An acidic protein with greasy patches poses a two-sided chemical problem. A binder has to cover the exposed hydrocarbon while leaving the nearby carboxylates with either water or a polar partner. The target here was such a protein, a peptidyl-prolyl cis-trans isomerase from Myxococcota, and the binder was a nanobody.

Target sequence: METVQPNAFVTVEYTLKDDEGELLDASDPTMGGAPIEYVHGYGMLVPGLELGLLGLRAGDTKEIEVSSEDGFGERDEELVMLVDREDFPAEVHVGDEFVAESSEGEEAVMHVLEVREDGVVVDANHPLAGERLHYSVTVKSIRAATQEEIEKAAADLNEAEEEVNPDPVPQELVTLGRKEPADKKDLN

Starting nanobody: QVQLQESGGGLVQAGGSLRLSCAASERTFSRYTMGWFRQAPGREREFLAQIDWFGGKTYYAESVKDRTTISRDNAKNTVYLEMNNLNADDTGIYFCAAAPYLAGFGARLYQYWGQGTQVTVSS

Computed backbone of the complex, before any changes:
């Protein structure tokens, strides 16, 4: 099997940068990484990366830009909310992460965007939502995937499709941002 | 919806070991890459270990690889972190995380996070 194509088992080395050229991740072991190993055609990679690898040969190097649509998705402005300052620790800084819990016990990670006198602006979007990703890839090896590898990839894809994720934070996960002083009739 | 719950934190003596568990919802575990991170106060989250869903390949930060083991038990939908020879610098909040893609290893590439479990190392 000479090219990256469906049912190829592919090994790829990479670096990942943002639009400012900041290194976000790399396959270099000193960064805690390793080459990515996957079966092509089963949605194992970020979609834009998997598409960009199609047709490459072992030894090929390519710069692959992944749009936000083909990456981690677009930002959802409804996931940016103001939460009462009193619901946060005394020290809260931009970039801090908090876990918010809904009345139903669901949890979501929030990032602090702004600290104001009347509250804290938080963001439940994926950190890379809306970002364009810049991969520099080198294909290290290509082989035909074994039947067992194909069957596992197909079975696992079916499970992932059942878990196709809605927005990661229901609007009620942060009930604190909806509370108002005593004169309002809150649903929770 | 992916839900992650860490357990096993608490007070540990210097030179001791920790063993953390992360329970995941059944629907997501078999298709997600799982990772462990930690965060000391005032610092960024630090990558510790990752285990891929495909083939179970493991990866470790160089700073901890000699004393750290990540493992998964698919029958229990649980990922584990074991770390030996603890010292005060290991104090922090330990997070389990999940990613639906093999996009890389950085914290920004993980989509779902547990709430974390506190580990405190005393002398």
């Amino acid at each position: 099997m000479e090219t990256v194509q469906p049912n190829a088992f592919v090994t790829v080395e990479y670096t990942l940068k943002d639009d400012e050229g900041e290194l976000l991740d790399a396959s270099d072991p000193t960064m805690g990484g390793a080459p990515i190993e996957y079966v092509h055609g089963y949605g194992m990679l970020v979609p834009g990366l998997e598409l960009g690898l199609l047709g490459l040969r072992a030894g090929d190097t390519k710069e692959i830009e992944v749009s936000s649509e083909d990456g981690f998705g677009e930002r959802d402005e409804e996931l940016v909310m103001l939460v009462d300052r009193e619901d946060f620790p005394a020290e809260v800084h931009v970039g801090d992460e908090f876990v918010a819990e809904s009345s139903e016990g669901e949890e979501a990670v929030m990032h602090v965007l702004e600290v104001r006198e009347d509250g804290v602006v938080v963001d439940a979007n994926h950190p890379l939502a809306g970002e364009r990703l810049h991969y520099s890839v080198t294909v290290k090896s290509i082989r035909a995937a074994t039947q067992e590898e194909i069957e596992k990839a197909a079975a696992d894809l079916n499970e992932a499709e059942e878990e196709v994720n809605p927005d990661p934070v229901p609007q009620e996960l942060v009930t604190l941002g909806r509370k108002e002083p005593a004169d309002k009739k809150d649903l929770n | 919806q992916v839900q992650l719950q860490e357990s096993g934190g608490g007070l540990v003596q210097a030179g001791g070991s920790l063993r953390l568990s992360c329970a995941a919802s059944e629907r997501t575990f078999s298709r997600y890459t799982m990772g462990w991170f930690r965060q000391a106060p005032g610092r960024e989250r630090e990558f510790l270990a990752q285990i891929d869903w495909f083939g179970g390949k493991t990866y470790y930060a160089e700073s901890v690889k000699d004393r750290t083991t990540i493992s998964r038990d698919n029958a229990k939908n649980t990922v584990y972190l074991e770390m030996n020879n603890l010292n005060a610098d290991d104090t922090g909040i330990y997070f389990c995380a999940a990613a639906p893609y093999l996009a890389g290893f950085g914290a920004r590439l993980y989509q779902y996070w547990g709430q974390g479990t506190q580990v405190t190392v005393s002398s």

Every structure and binding effect below is a model's prediction, and none was measured. Numbering runs sequentially along each chain, without an antibody scheme. Edits were always to the nanobody, and each mutant was built from and compared with the best design so far, called the template. The first template was the starting nanobody, which the model could not place reliably on the target.

### Mutant 1: positions 53 and 99

The Trp53→Gly and Ala99→Ile changes seemed to help predicted binding. A defined complex emerged, with Ile99 in CDR3 against target Phe72 and Gly53 in CDR2 just grazing target Asp156. A branched hydrocarbon suits an aromatic ring, though either edit could have been responsible. Both were carried forward.

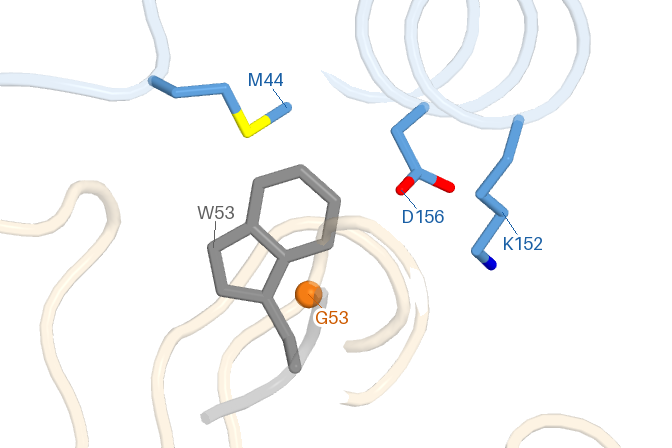
Trp53→Gly near target Met44, Lys152 and Asp156, with the old side chain gray, the new one orange and target residues blue. Dashes in these pictures mark polar contacts in a single prediction; only those that persist from model to model count as bonds in the text.

### Mutant 2: positions 30 and 53

The short version for Ser30→Phe with Gly53→Ala: predicted binding was much worse. The model no longer settled on a pose. Ser30 in CDR1 had hydrogen-bonded to target Glu159, which a phenyl ring cannot do, but its share of the damage was unclear.

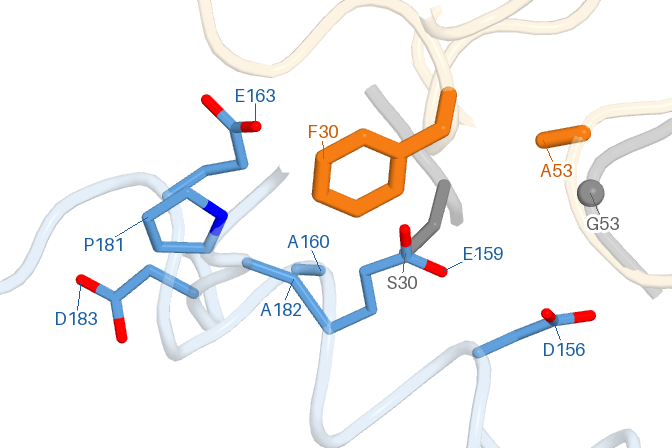
Ser30→Phe and Gly53→Ala, with target Asp156, Glu159, Ala160 and Glu163.

### Mutant 3: positions 32 and 105

Relative to the template, Tyr32→Asp and Phe105→Asp made a far poorer predicted binder. No reliable complex remained. Tyr32 had lacked a steady partner, while Phe105 in CDR3 had rested on target Tyr14, Gly33 and Ala34, its backbone bonded to target Asp25. New carboxylates were plausibly repelled by this acidic surface.

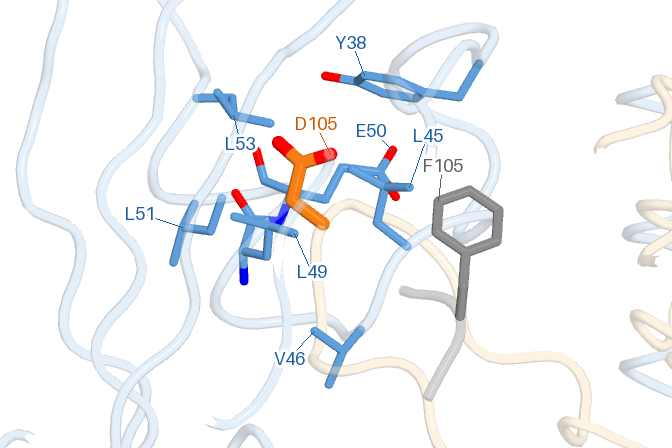
Phe105→Asp laid onto the template's pose, with target Tyr38, Leu45, Val46 and Glu50.

### Mutant 4: position 103

The Ala103→Gly change seemed to improve modelled binding. This CDR3 residue gave up a backbone hydrogen bond to target Tyr135 and lay lightly against target Tyr14, Asp25 and Ile36. The pose shifted, and among other exchanges the nanobody's Phe54 reached target Lys152 while its Leu102 left target Leu45. Losing a methyl group may have let the loop settle more comfortably. Gly103 joined the template.

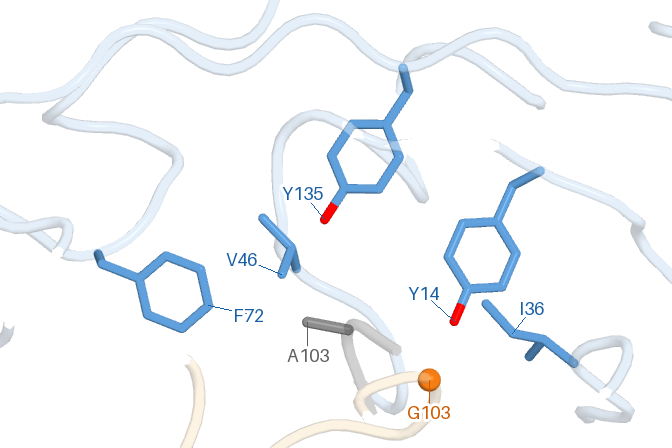
Ala103→Gly among target Tyr14, Ile36, Val46, Phe72 and Tyr135.

### Mutant 5: positions 31 and 103

For Arg31→Leu with Gly103→His, the prediction was much weaker binding. The pose became uncertain. Arg31 in CDR1 had hydrogen-bonded to the backbone of target Tyr42 and Gly43, something leucine's side chain cannot do. Histidine also put a ring where even alanine had been less favorable, so either edit might have hurt.

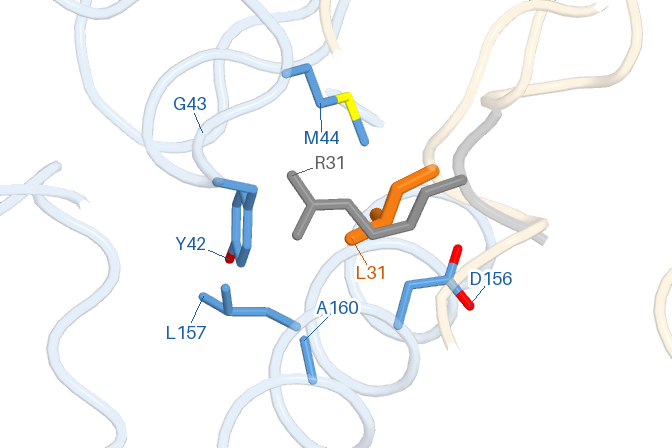
Arg31→Leu near target Tyr42, Gly43, Asp156 and Leu157.

### Mutant 6: positions 28 and 101

Thr28→Ile and Tyr101→Leu made the nanobody a poorer predicted binder than the template. Tyr101 in CDR3 had spread across target Met44, Leu45, Val46, Pro47 and Phe72, whereas leucine missed the methionine and proline. In CDR1, position 28 lost its backbone hydrogen bond to target Glu163. Both losses could have contributed.

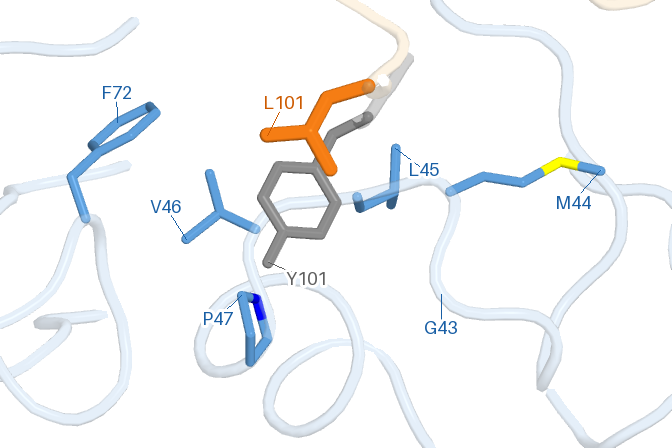
Tyr101→Leu beside target Met44, Leu45, Val46, Pro47 and Phe72.

### Mutant 7: positions 30 and 101

The Ser30→Thr and Tyr101→Ser changes seemed to hurt predicted binding. Thr30 kept a hydrogen bond to target Asp156 but lost the one to Glu159. Ser101 reached only target Val46, although neighboring Leu102 gained some contacts. Together with mutant 6, this suggested that the hydrophobic patch preferred a broad ring.

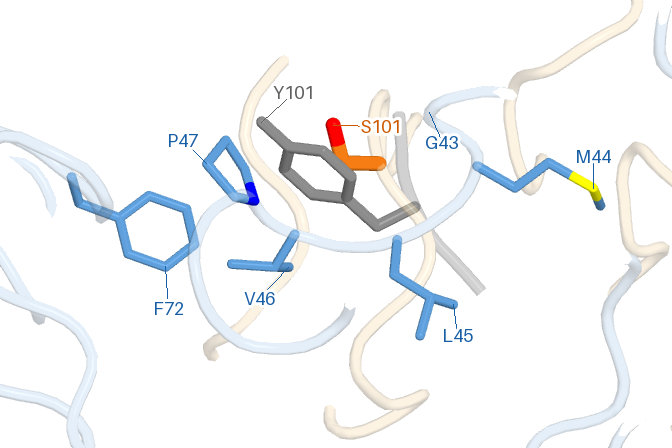
Tyr101→Ser beside target Met44, Leu45, Val46, Pro47 and Phe72.

### Mutant 8: positions 27 and 103

In short, Arg27→Gly with Gly103→Val was expected to bind far worse. Position 27 in CDR1 lost its backbone bond to target Glu163. Val103 regained alanine's bond to target Tyr135, but the pose moved and the nanobody's Leu102 left target Tyr38. Every side chain tried at 103 had now trailed glycine, hinting at tight space, though only alanine was compared alone.

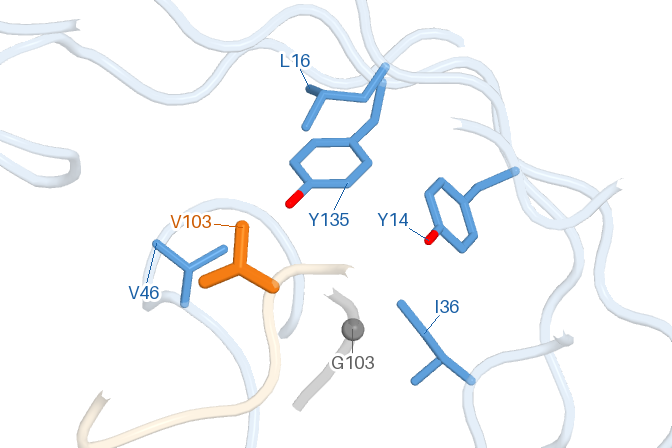
Gly103→Val among target Tyr14, Leu16, Ile36, Val46 and Tyr135.

### Mutant 9: positions 53 and 105

Compared with the template, Gly53→Lys and Phe105→Ile gave a better predicted binder. Lys53 traded a backbone bond to target Lys152 for packing on target Met44, a job its long hydrocarbon stem suits. Ile105 kept the backbone bond to target Asp25 and nestled against that residue, Met31 and Gly33.

The pose shifted too: the nanobody's Arg108 formed a salt bridge with target Asp18, while its Arg31 lost both hydrogen bonds. The credit could not be divided, and both edits entered the template.

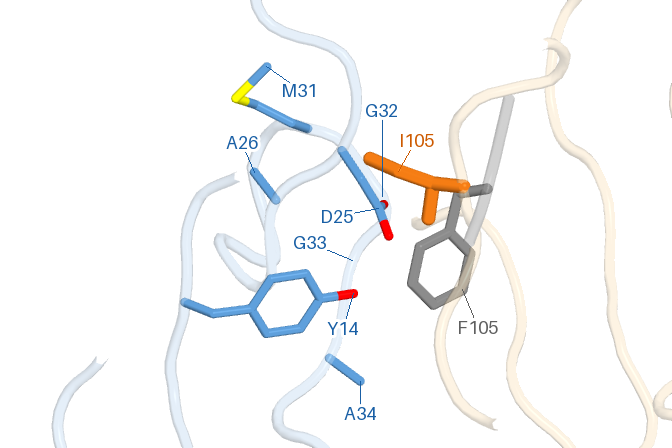
Phe105→Ile near target Asp25, Met31, Gly33 and Ala34.

### Mutant 10: position 31

The Arg31→Ser change seemed to do nothing to predicted binding. In this pose arginine only brushed target Asp156 and Glu159, and serine was similarly loose against target Asp156 and Ala160. There was apparently little to lose. The template kept Arg31.

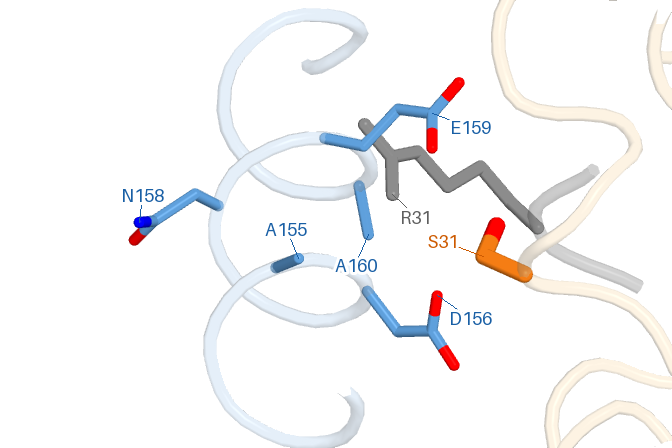
Arg31→Ser near target Asp156, Glu159 and Ala160.

### Mutant 11: positions 105 and 108

The forecast for Ile105→Glu with Arg108→Leu: much worse binding. The model could not place this mutant dependably. Arg108 in CDR3 had paired with target Asp18 while lying on target Leu24 and Leu128, and leucine could offer only the greasy half of that role. Glu105 probably added repulsion near target Asp25.

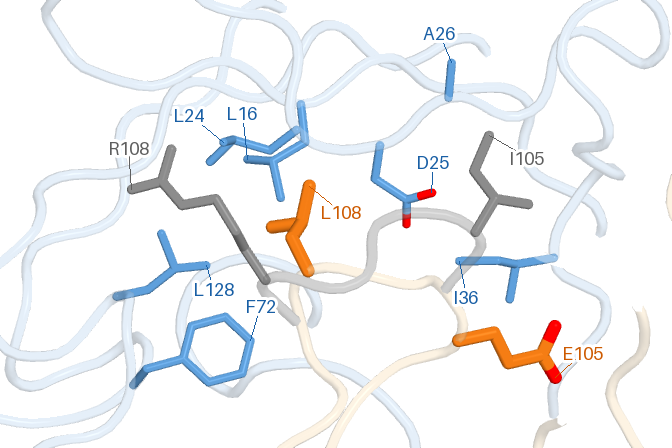
Arg108→Leu and Ile105→Glu laid onto the template's pose, with target Leu24, Asp25 and Leu128.

### Mutant 12: positions 53 and 105

Lys53→Trp and Ile105→Phe produced a predicted binder roughly equivalent to the template. Trp53 also leaned on target Met44, while Phe105 made only a glancing contact with target Asp25. In the shifted pose, CDR1 gained hydrogen bonds, perhaps offsetting the lost salt bridges to target Asp18 and Glu97. Position 53 evidently had room for bulk in this background. The template stayed unchanged.

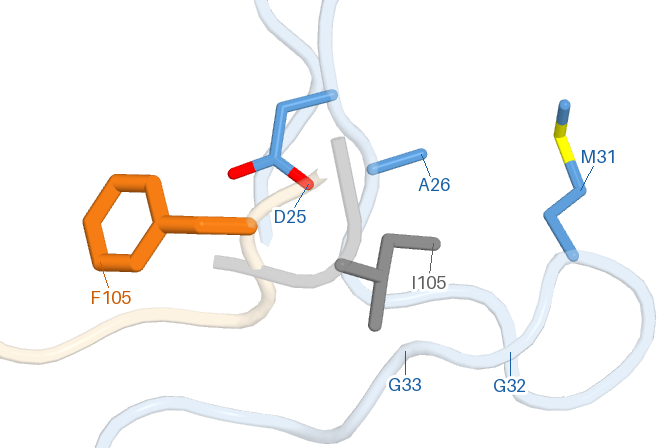
Ile105→Phe near target Asp25, Met31 and Gly33.

### Mutant 13: positions 105 and 109

The Ile105→Tyr and Leu109→Ser changes seemed to hurt badly in the model. No trustworthy pose survived. Leu109 in CDR3 had packed against target Asp25 and Phe72, its backbone bonded to target His126. Serine probably left that surface uncovered, although tyrosine's hydroxyl at 105 could also have been unwelcome.

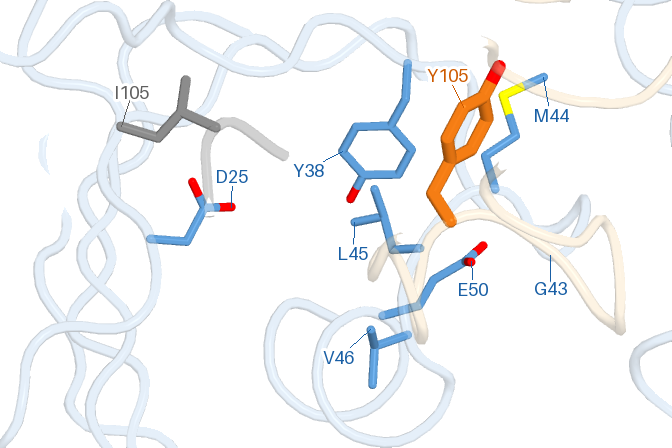
Ile105→Tyr laid onto the template's pose, with target Asp25, Tyr38, Met44 and Leu45.

### Mutant 14: positions 31 and 106

The short version for Arg31→His with Gly106→Asn: weaker predicted binding. His31 settled on target Ala160. Asn106 in CDR3 packed against target Leu24 and hydrogen-bonded to its backbone, where glycine had hardly made contact. These gains did not explain the decline.

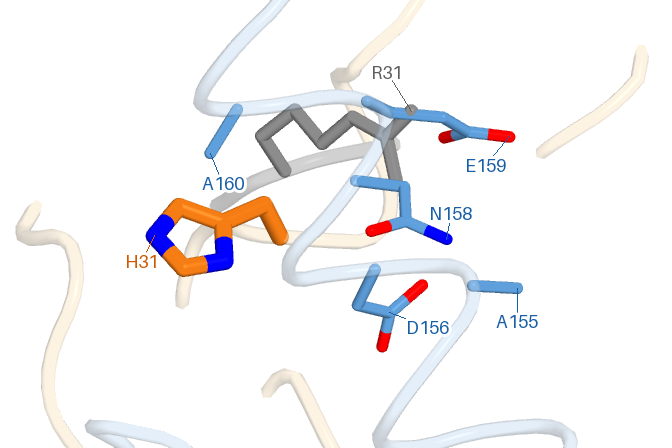
Arg31→His near target Asp156, Glu159 and Ala160.

### Mutant 15: position 106

Relative to the template, Gly106→Ser made a far poorer predicted binder. Serine pressed on target Leu24, while the nanobody's Phe54 lost touch with target Ala153, little to account for so large a drop. Since the larger asparagine had done less harm in mutant 14, crowding alone seemed unlikely. The loop may have needed a backbone shape that glycine adopts most easily.

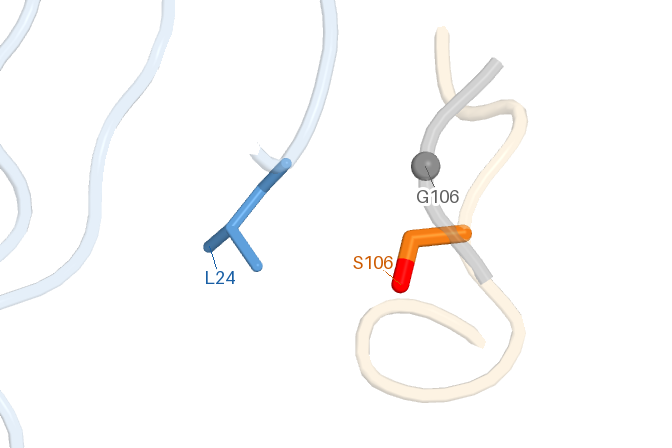
Gly106→Ser beside target Leu24.

### Mutant 16: position 110

The Tyr110→Asn change seemed to weaken predicted binding sharply. The complex lost its definition, although Tyr110 had only skimmed target His126. Its ring may have supported CDR3 from within the nanobody, a role that contacts with the target would not reveal.

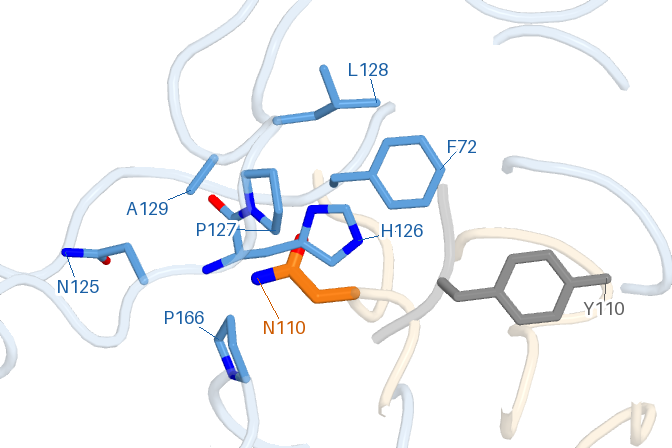
Tyr110→Asn laid onto the template's pose, with target Phe72, His126, Pro127 and Leu128.

### Mutant 17: positions 28 and 32

For Thr28→Ile with Tyr32→Arg, the model expected far worse binding. Position 28 had no steady partner before or after, and position 32 merely swapped a faint contact with target Glu161 for one with Glu163. The pose moved, pulling the nanobody's Phe54 off target Val39 and Ala153. Adding positive charge near acids was not enough, perhaps because Tyr32 had been bracing the loops.

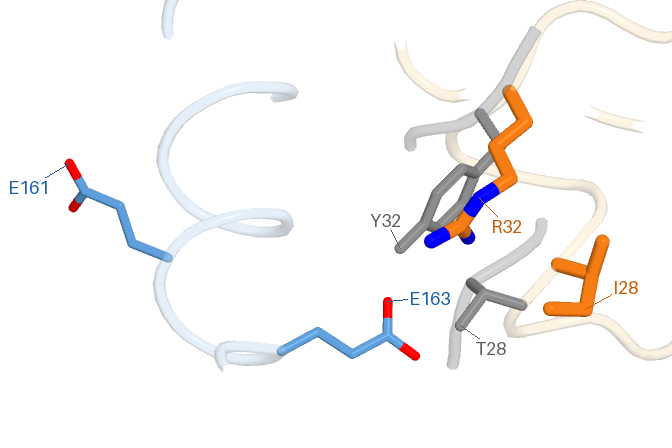
Tyr32→Arg and Thr28→Ile, with target Glu161 and Glu163.

### Mutant 18: positions 28 and 108

Thr28→Ser and Arg108→Thr left the nanobody a much poorer predicted binder than the template. Ser28 gained a hydrogen bond to the backbone of target Glu159. Thr108 met target His126 and Pro127 but gave up the Asp18 salt bridge and both leucine contacts. As the pose shifted, the nanobody's Tyr101 left target Phe72. Losing arginine was the likelier cause, though it was not tested alone.

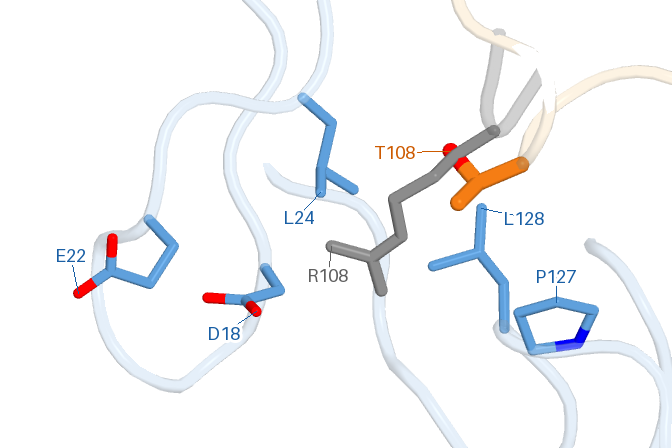
Arg108→Thr near target Asp18, Leu24, Pro127 and Leu128.

### What the target wants

The best design overall was mutant 9, carrying Trp53→Lys, Ala99→Ile, Ala103→Gly and Phe105→Ile. It was predicted to bind far better than the start, with a confidently modelled interface.

Final nanobody: QVQLQESGGGLVQAGGSLRLSCAASERTFSRYTMGWFRQAPGREREFLAQIDKFGGKTYYAESVKDRTTISRDNAKNTVYLEMNNLNADDTGIYFCAAIPYLGGIGARLYQYWGQGTQVTVSS

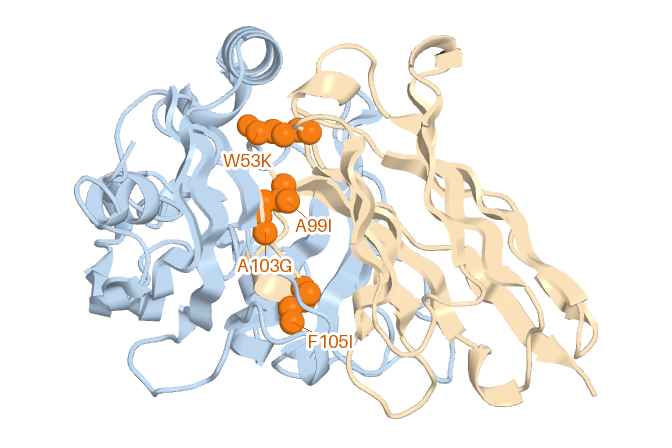
The final complex, with the target pale blue, the nanobody pale orange and side chains that differ from the start as orange spheres.

The predictions favored a CDR3 that covered the target's hydrophobic surface: aromatic Tyr101 over target Met44 to Pro47 and Phe72, Leu102 on target Ile36 and Tyr38, and Leu109 on target Phe72. A nonpolar residue suited 105, where isoleucine's backbone bonded to target Asp25. In CDR2, Phe54 filled another patch around target Phe9, Tyr38 and Val39, and a long or large residue at 53 reached target Met44. Salt bridges joined the nanobody's Arg108, Lys57 and Arg45 to target Asp18, Glu37 and Glu97, respectively. Positions 45, 54, 57 and 102 were never varied, so their roles rested on the modelled structure alone.

The clearest single-edit evidence favored glycine at 103 and 106 and tyrosine over asparagine at 110, despite their sparse contacts, while position 31 accepted serine. Paired edits argued more tentatively against acids at 105, shrinking Tyr101 or Leu109, and replacing Tyr32 or Arg108.